Target, a DUF2958 domain-containing protein: MFNTPTEAQLASIPGLYQTDHISTQDKIIHAHFYIGSSHWFIAEYDHVDTMFGFCVLNGDLEMAEWGYVSFQELKDINVLGLYQVQYDVYWTPKPAGQVDLIRHGGGIYFDTDSAPDRDPWTWYSLNS

Starting binder, a 123-residue nanobody (VHH): AVQLQASGGGFVQPGGSLRLSCAASGFTFRRYVFGWFRQAPGKEREFVSAIRVYIGSKYYADSVKGRFTISRDNSKNTVYLQMNSLRAEDTATYYCAARESTLFSPGRPFQYWGQGTQVTVSS

Structure prediction before any mutation:
Amino acid sequence: MFNTPTEAQLASIPGLYQTDHISTQDKIIHAHFYIGSSHWFIAEYDHVDTMFGFCVLNGDLEMAEWGYVSFQELKDINVLGLYQVQYDVYWTPKPAGQVDLIRHGGGIYFDTDSAPDRDPWTWYSLNS
Amino acid sequence: AVQLQASGGGFVQPGGSLRLSCAASGFTFRRYVFGWFRQAPGKEREFVSAIRVYIGSKYYADSVKGRFTISRDNSKNTVYLQMNSLRAEDTATYYCAARESTLFSPGRPFQYWGQGTQVTVSS
Repeated sequence: MFNTPTEAQLASIPGLYQTDHISTQDKIIHAHFYIGSSHWFIAEYDHVDTMFGFCVLNGDLEMAEWGYVSFQELKDINVLGLYQVQYDVYWTPKPAGQVDLIRHGGGIYFDTDSAPDRDPWTWYSLNS
Repeated sequence: AVQLQASGGGFVQPGGSLRLSCAASGFTFRRYVFGWFRQAPGKEREFVSAIRVYIGSKYYADSVKGRFTISRDNSKNTVYLQMNSLRAEDTATYYCAARESTLFSPGRPFQYWGQGTQVTVSS
């Protein structure tokens, strides 16, 4: 990983489930990792390995989603022996609703019966 | 290991309603995606609905949008599928399934499967 963050740089990130009471648009994105057009916006971290955030893979906004990722797996990404994930050292913590890729990726919705207008599970089940 | 118990199937007339339940045990419920799948005799298993438990995002197959509603109850570790306006084409065995809500496994199949519950829609 380029610019691998120290534990001190990650120390203020809330633990897993600690933002459960906060609406999606108001969850603070504390860290940004990226490689090319792939992005991970981190809202929660267990301070061991598990992170929770919003992911855009290869610029695919239709398949972008919230979920869990291993920090070690991010560190281990190596594309063609040439590229690694970067920790964004210029990132300023901000609400998820203020992150363009999260809004455009359909990551802002209320905890109601509203569903996203995408169906990544049908796509993945058919193409796996 | 996650164990899944699906229930709530039955016989119903067209236009009727059923509510399926999927009780989960053996792991942290909020770390999972739960899905409902169905299989009619002689057909491939198909996706019906899914929910990411923690964030609450919900997904529906086009064939069930507006008729089916997925929900969860975190205090009971249970996922529900409310099926309204049922049609003969909804007749199938319904399976509850779970997978970890990980970001690096697009297209990865669901790892844990419950026993099927039969839904029969007929006059």

The site centres on the target strands carrying Trp40, Glu44, Phe52 and Glu65 to Val69. In the starting design, the binder's CDR3 hydrogen-bonds to the backbone of target Tyr68, CDR1 and CDR2 reach target Tyr17, and several binder side chains gather around target Trp121. Numbering is sequential along each chain and follows no antibody scheme. Every structure and binding outcome here comes from computation rather than experiment.

## Trial 1: R99Y

Following R99Y, the complex shows impaired predicted binding. Binder Arg99, in CDR3, only grazes target Trp121, and the tyrosine variant cannot be placed reliably on the target. So light a contact does not explain the loss, and the starting design stays.

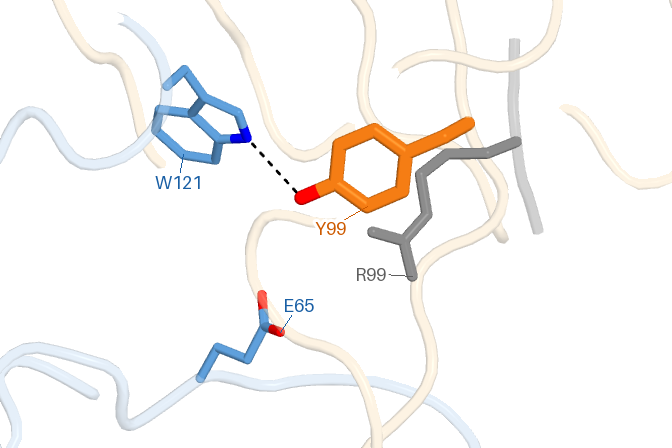
R99Y near target Glu65 and Trp121, with the old side chain gray, the new one orange and target residues blue. Each close-up shows one of several predicted models, with close polar atoms joined by dashes; a bond that most other predictions lack is treated as absent in the text.

## Trial 2: K58R+G107M

Carrying K58R+G107M, the binder is predicted to be weaker than the best design so far. Binder Lys58, in CDR2, forms a salt bridge with target Asp113 and a hydrogen bond to the backbone of target Thr112, while Gly107 in CDR3 brushes target Tyr124. The variant has no dependable pose. Arginine keeps the charge but changes its geometry, and methionine adds bulk and restricts the backbone, so either could be responsible.

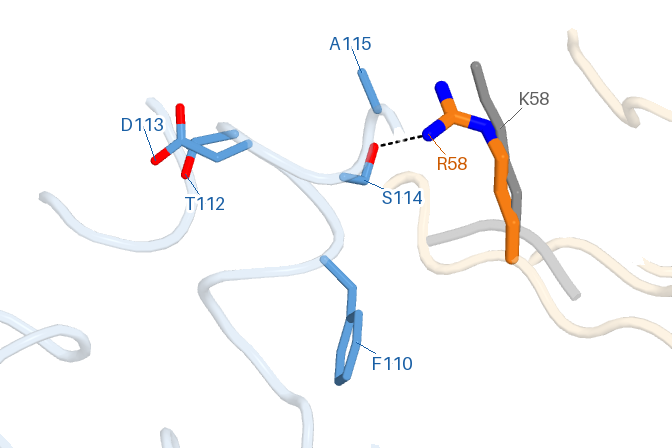
K58R beside target Thr112, Asp113 and Ser114.

## Trial 3: S101P

The predicted verdict on S101P is an improved binder, and the substitution is carried forward. Binder Ser101, in CDR3, rests against target Tyr68, and their backbones share a hydrogen bond. Proline keeps that bond and sits against target Gly67. Further along the loop, binder Leu103 trades contact with target Glu65 for Trp40, while binder Pro106 and Gly107 pick up Glu65. Proline limits backbone motion, which may hold CDR3 in a shape that suits this strand.

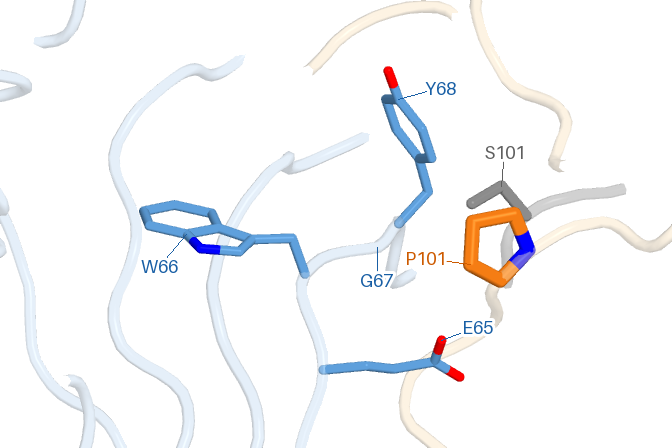
S101P along target Glu65, Trp66, Gly67 and Tyr68.

## Trial 4: V33I

Here V33I is examined, and modelled binding is greatly diminished. Binder Val33, in CDR1, lies against target Trp121. Isoleucine is only one carbon larger, yet no trustworthy pose emerges, which suggests little spare room beside the indole ring. Valine stays.

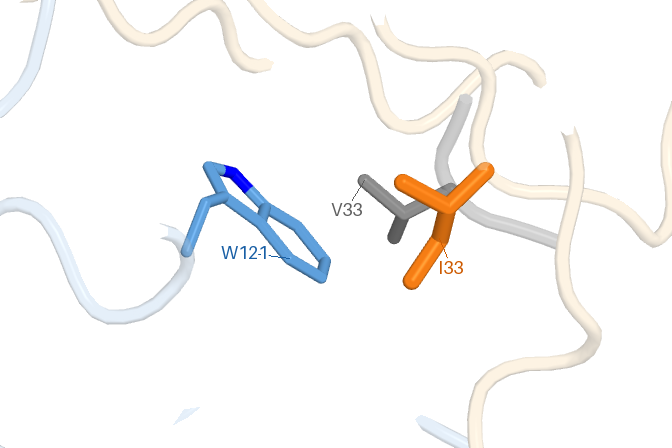
V33I next to target Trp121.

## Trial 5: Y54L

Introducing Y54L sharply decreases predicted affinity. Binder Tyr54, in CDR2, fits among target Tyr17, Asp20, Glu44 and Phe52, hydrogen-bonding to Glu44 and to the Asp20 backbone. The leucine variant cannot be positioned with confidence. Its side chain has neither ring nor hydroxyl, probably a poor match for a site that is both aromatic and polar.

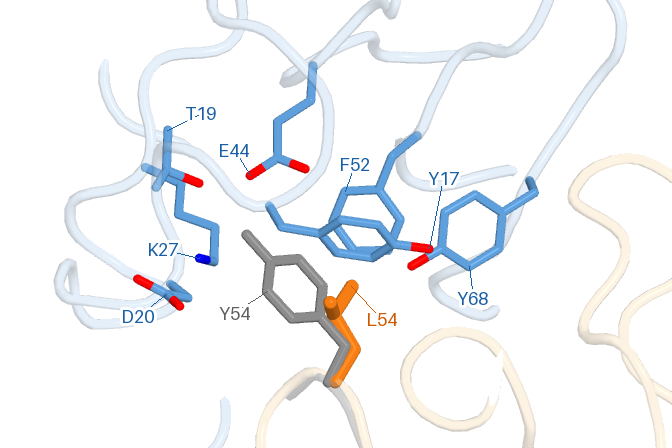
Y54L, with the variant laid onto the earlier design's pose, among target Tyr17, Asp20, Glu44 and Phe52.

## Trial 6: R52H

Following R52H, the complex shows essentially unchanged computed binding. Binder Arg52, in CDR2, makes a salt bridge with target Glu65, touches target Trp121 and hydrogen-bonds to target Tyr109. Histidine replaces these with a hydrogen bond to the backbone of target Trp66. The new bond may compensate, or the salt bridge may be worth less than it appears. With nothing gained, arginine stays.

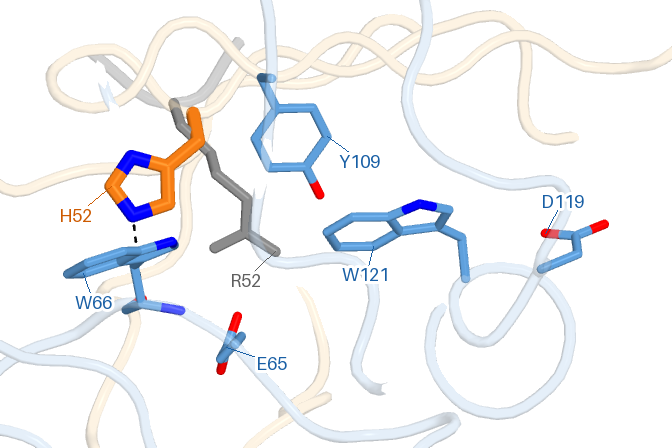
R52H among target Glu65, Trp66, Tyr109 and Trp121.

## Trial 7: F104L+P109K

Carrying F104L+P109K, the binder is predicted to be stronger than the best design so far, and both CDR3 substitutions are kept. Binder Phe104 contacts target Trp40, Val69, Glu73, Leu74 and Ile77; leucine no longer reaches Leu74 or Ile77. Binder Pro109 leans on target Tyr124, whereas lysine finds no lasting partner.

Both positions lose contacts, but binder Arg108 gains contact with target Met63 and a hydrogen bond to the backbone of target Ala64. Target Glu65 also exchanges binder Pro106 and Gly107 for Leu103. The benefit may come from the loop resettling, and cannot be assigned to either substitution alone.

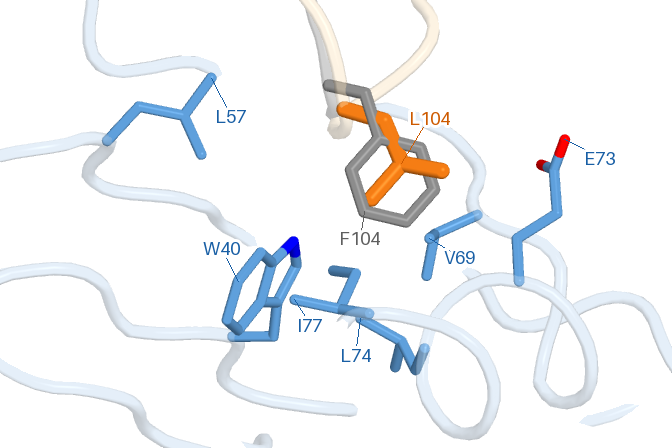
F104L near target Trp40, Val69, Glu73, Leu74 and Ile77.

## Trial 8: Y54D+R108I

The predicted verdict on Y54D+R108I is a severely impaired binder. Before the change, binder Tyr54 hydrogen-bonds to target Asp20 and Glu44, while Arg108 in CDR3 bonds to the backbone of target Met63 and Ala64 and pairs with the charge of target Glu65. Afterwards there is no reliable pose. Aspartate brings negative charge to an acidic site, and isoleucine cannot reproduce arginine's polar bonds, so both may contribute.

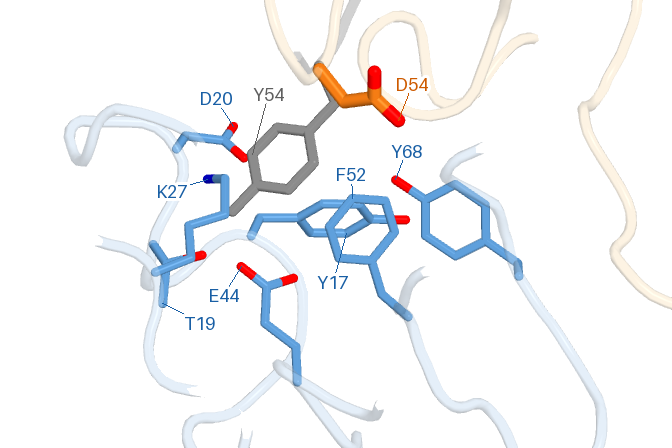
Y54D among target Tyr17, Asp20, Glu44 and Phe52.

## Trial 9: Y54L

Here Y54L is examined again, now in the design carrying Leu104 and Lys109, and predicted binding is greatly diminished. Leucine touches target Phe52 and Trp66 but gives up tyrosine's contact with target Tyr17 and its hydrogen bonds to target Asp20 and Glu44. The binder shifts on the target, rearranging its CDR1 contacts, and binder Ile55 leaves target Phe52. Nonpolar contact alone seems insufficient here.

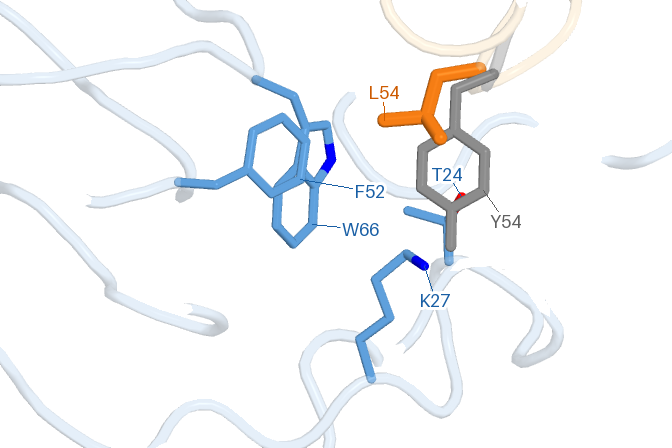
Y54L, with the old binder laid onto the new pose, near target Thr24, Lys27, Phe52 and Trp66.

## Trial 10: A50W+L104E

Introducing A50W+L104E greatly decreases expected affinity. In the best design so far, the binder's framework Ala50 has no persistent target contact, and binder Leu104 lies on target Trp40, Val69 and Glu73. The variant's placement is uncertain. Tryptophan may crowd the interface, and glutamate would put a charge against nonpolar residues and another acid, but their effects cannot be separated.

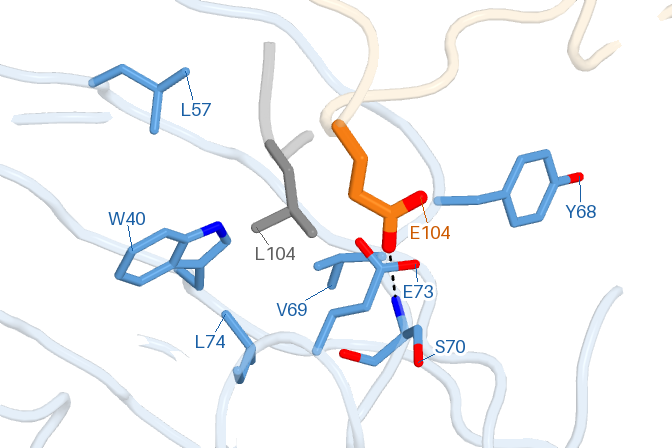
L104E beside target Trp40, Val69 and Glu73.

## Trial 11: T102N

Following T102N, the complex shows improved predicted binding, and the substitution is kept. Binder Thr102, in CDR3, skims target Glu65 and Tyr68, and asparagine skims only Tyr68, so direct contacts do not explain the gain. Elsewhere, binder Arg31 now meets target Tyr17 and binder Arg52 meets target Trp121, suggesting an indirect effect on how the binder sits.

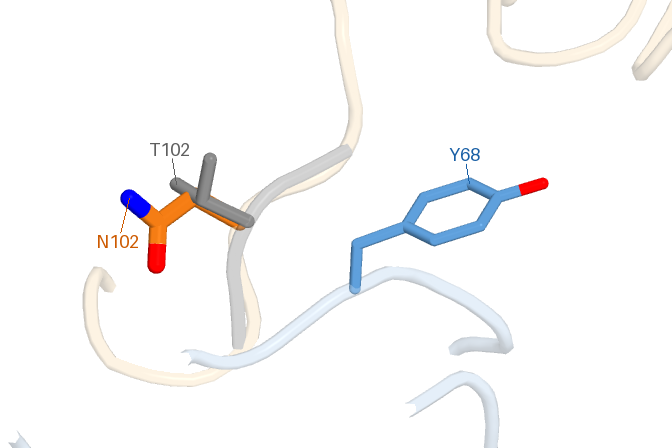
T102N next to target Tyr68.

## Trial 12: Y54W

Carrying Y54W, the binder is predicted to be far weaker than the best design so far, and no convincing pose is found. Tryptophan is aromatic, but it is larger than binder Tyr54 and lacks its hydroxyl. It probably cannot fit against target Tyr17 and Phe52 while keeping the hydrogen bonds to target Asp20 and Glu44.

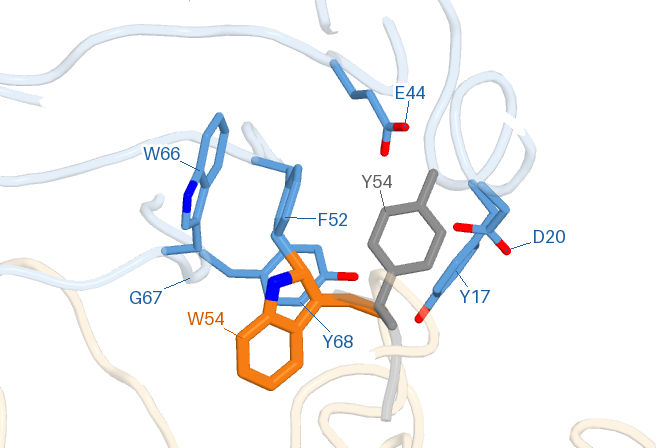
Y54W among target Tyr17, Asp20, Glu44, Phe52 and Trp66.

## Trial 13: L104F+S105M

The computed verdict on L104F+S105M is an impaired binder. Restoring binder Phe104 recovers contact with target Leu74 and Ile77. Its CDR3 neighbour Ser105 lightly touches target Leu57, whereas methionine holds no stable contact, and binder Arg99 loses target Trp121. The result is consistent with a preference for leucine at 104, but methionine could equally be the cause. Neither substitution is kept.

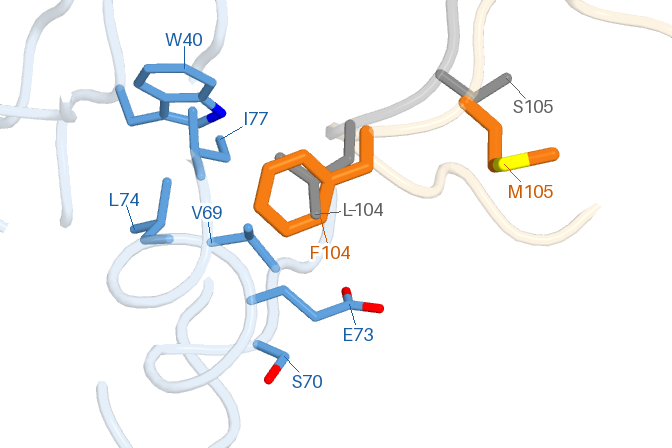
L104F+S105M near target Trp40, Val69, Glu73, Leu74 and Ile77.

## Trial 14: R31V

Here R31V is examined, and modelled binding is much diminished. Binder Arg31, in CDR1, lies against target Tyr17 and Tyr68; valine contacts target Phe52, Gly67 and Tyr68. Binder Arg30 gains a salt bridge with target Glu44, but binder Tyr54 loses target Tyr17 and its bond to the target Asp20 backbone. The shorter side chain may let CDR1 move in at the expense of CDR2.

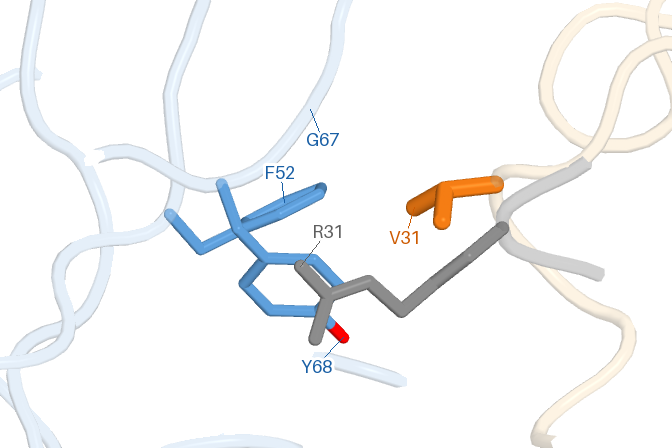
R31V, with the old binder laid onto the new pose, near target Phe52, Gly67 and Tyr68.

## Trial 15: N102S

Introducing N102S decreases predicted affinity. Binder Asn102 makes only glancing contact with target Tyr68, and serine, like the original threonine, brushes target Glu65 as well. Binder Arg108 loses target Tyr124, while binder Phe37 and Tyr59 gain target Trp123 and Asp119, respectively. These mixed changes give no clear explanation, and asparagine stays.

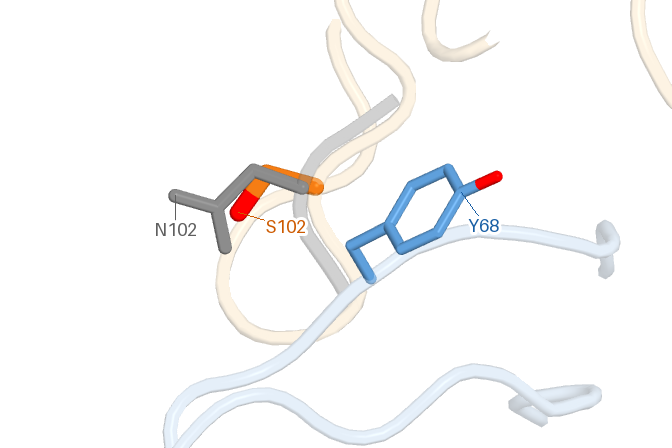
N102S next to target Tyr68.

## Trial 16: Y59R+P106I

Following Y59R+P106I, the complex shows impaired modelled binding. Binder Tyr59, in CDR2, rests on target Trp121, a contact that arginine does not maintain. In CDR3, isoleucine keeps Pro106's contact with target Leu57 but loses its backbone hydrogen bond to target Tyr124. Binder Arg31 and Arg99 also part from target Tyr17 and Trp121, respectively. Reduced cover on the tryptophan or a looser CDR3 could account for the loss.

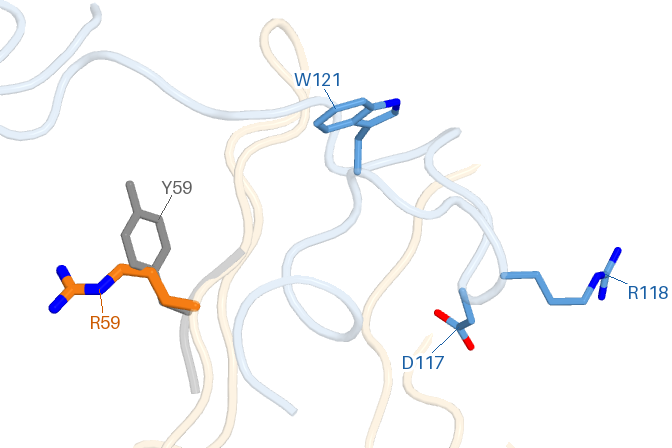
Y59R near target Asp117, Arg118 and Trp121.

## Trial 17: L103F

Carrying L103F, the binder is expected to be much weaker than the best design so far. Binder Leu103, in CDR3, nestles among target Trp40, Gly53, Cys55, Glu65, Gly67, Tyr68 and Val69. Phenylalanine keeps the backbone bond to target Tyr68 and adds target Phe54 and Trp66, but loses Val69 and the hydrogen bond to Trp40. Binder Leu104 also leaves Trp40, and binder Arg108 loses its bond to target Ala64. The larger ring appears to fit only by displacing the surrounding loop.

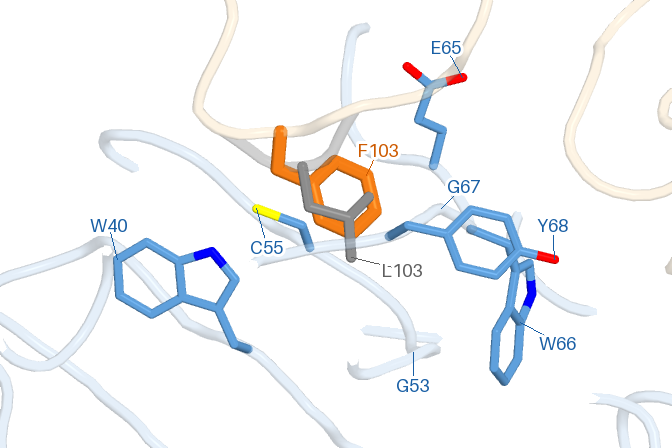
L103F among target Trp40, Gly53, Cys55 and Glu65 to Tyr68.

## Trial 18: Y54R

The predicted verdict on Y54R is an impaired binder. Arginine retains binder Tyr54's contact with target Tyr17 and Phe52, forms salt bridges with target Asp20 and Glu44, and hydrogen-bonds to target Thr19. Serving both the aromatic and acidic residues may be why the loss is smaller than with leucine or tryptophan. However, its positive charge lies near target Lys27, a possible repulsion that neutral tyrosine avoids.

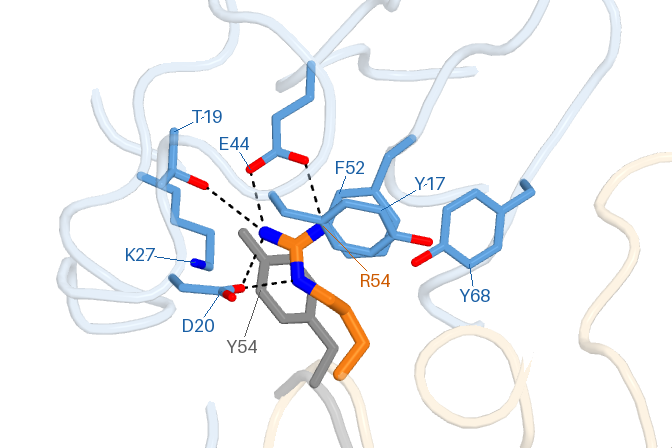
Y54R among target Tyr17, Thr19, Asp20, Lys27, Glu44 and Phe52.

## The best design

The best design overall comes from trial 11 and carries S101P+T102N+F104L+P109K, all in CDR3. It is predicted to bind far better than the start, with moderate confidence in the modelled interface.

Its sequence: AVQLQASGGGFVQPGGSLRLSCAASGFTFRRYVFGWFRQAPGKEREFVSAIRVYIGSKYYADSVKGRFTISRDNSKNTVYLQMNSLRAEDTATYYCAAREPNLLSPGRKFQYWGQGTQVTVSS

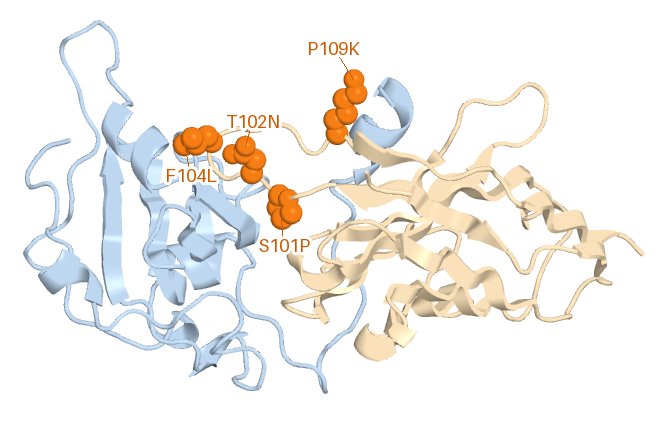
The whole final complex, with the target pale blue, the binder pale orange and the side chains that differ from the start as orange spheres.

## What this target wants

The predictions favor a CDR3 that hydrogen-bonds to the backbone of target Tyr68, with proline at binder position 101 and leucine at 103 fitted beside target Trp40. Asparagine is preferred to threonine or serine at 102, for unclear reasons. Binder Leu104 and Lys109 are supported only as a pair, and binder Arg108 supplies polar bonds to target Met63, Ala64 and Glu65, though it is never tested alone.

Outside CDR3, the predictions favor tyrosine at binder position 54, where an uncharged ring and hydroxyl suit both aromatic and acidic neighbours. They also favor the long side chain of binder Arg31 against target Tyr17 and Tyr68, and compact Val33 from the binder against target Trp121, which binder Phe47 and Tyr59 help to cover. Binder position 52 accepts arginine or histidine.

The predictions argue against extra bulk at binder positions 33 and 103, shortening Arg31 to valine, and replacing Tyr54. Acidic residues at 54 and 104 look unfavorable too, although each appears only alongside another substitution. New contacts seem to be worth little when they disturb the hydrogen bonds around binder Tyr54 and Leu103.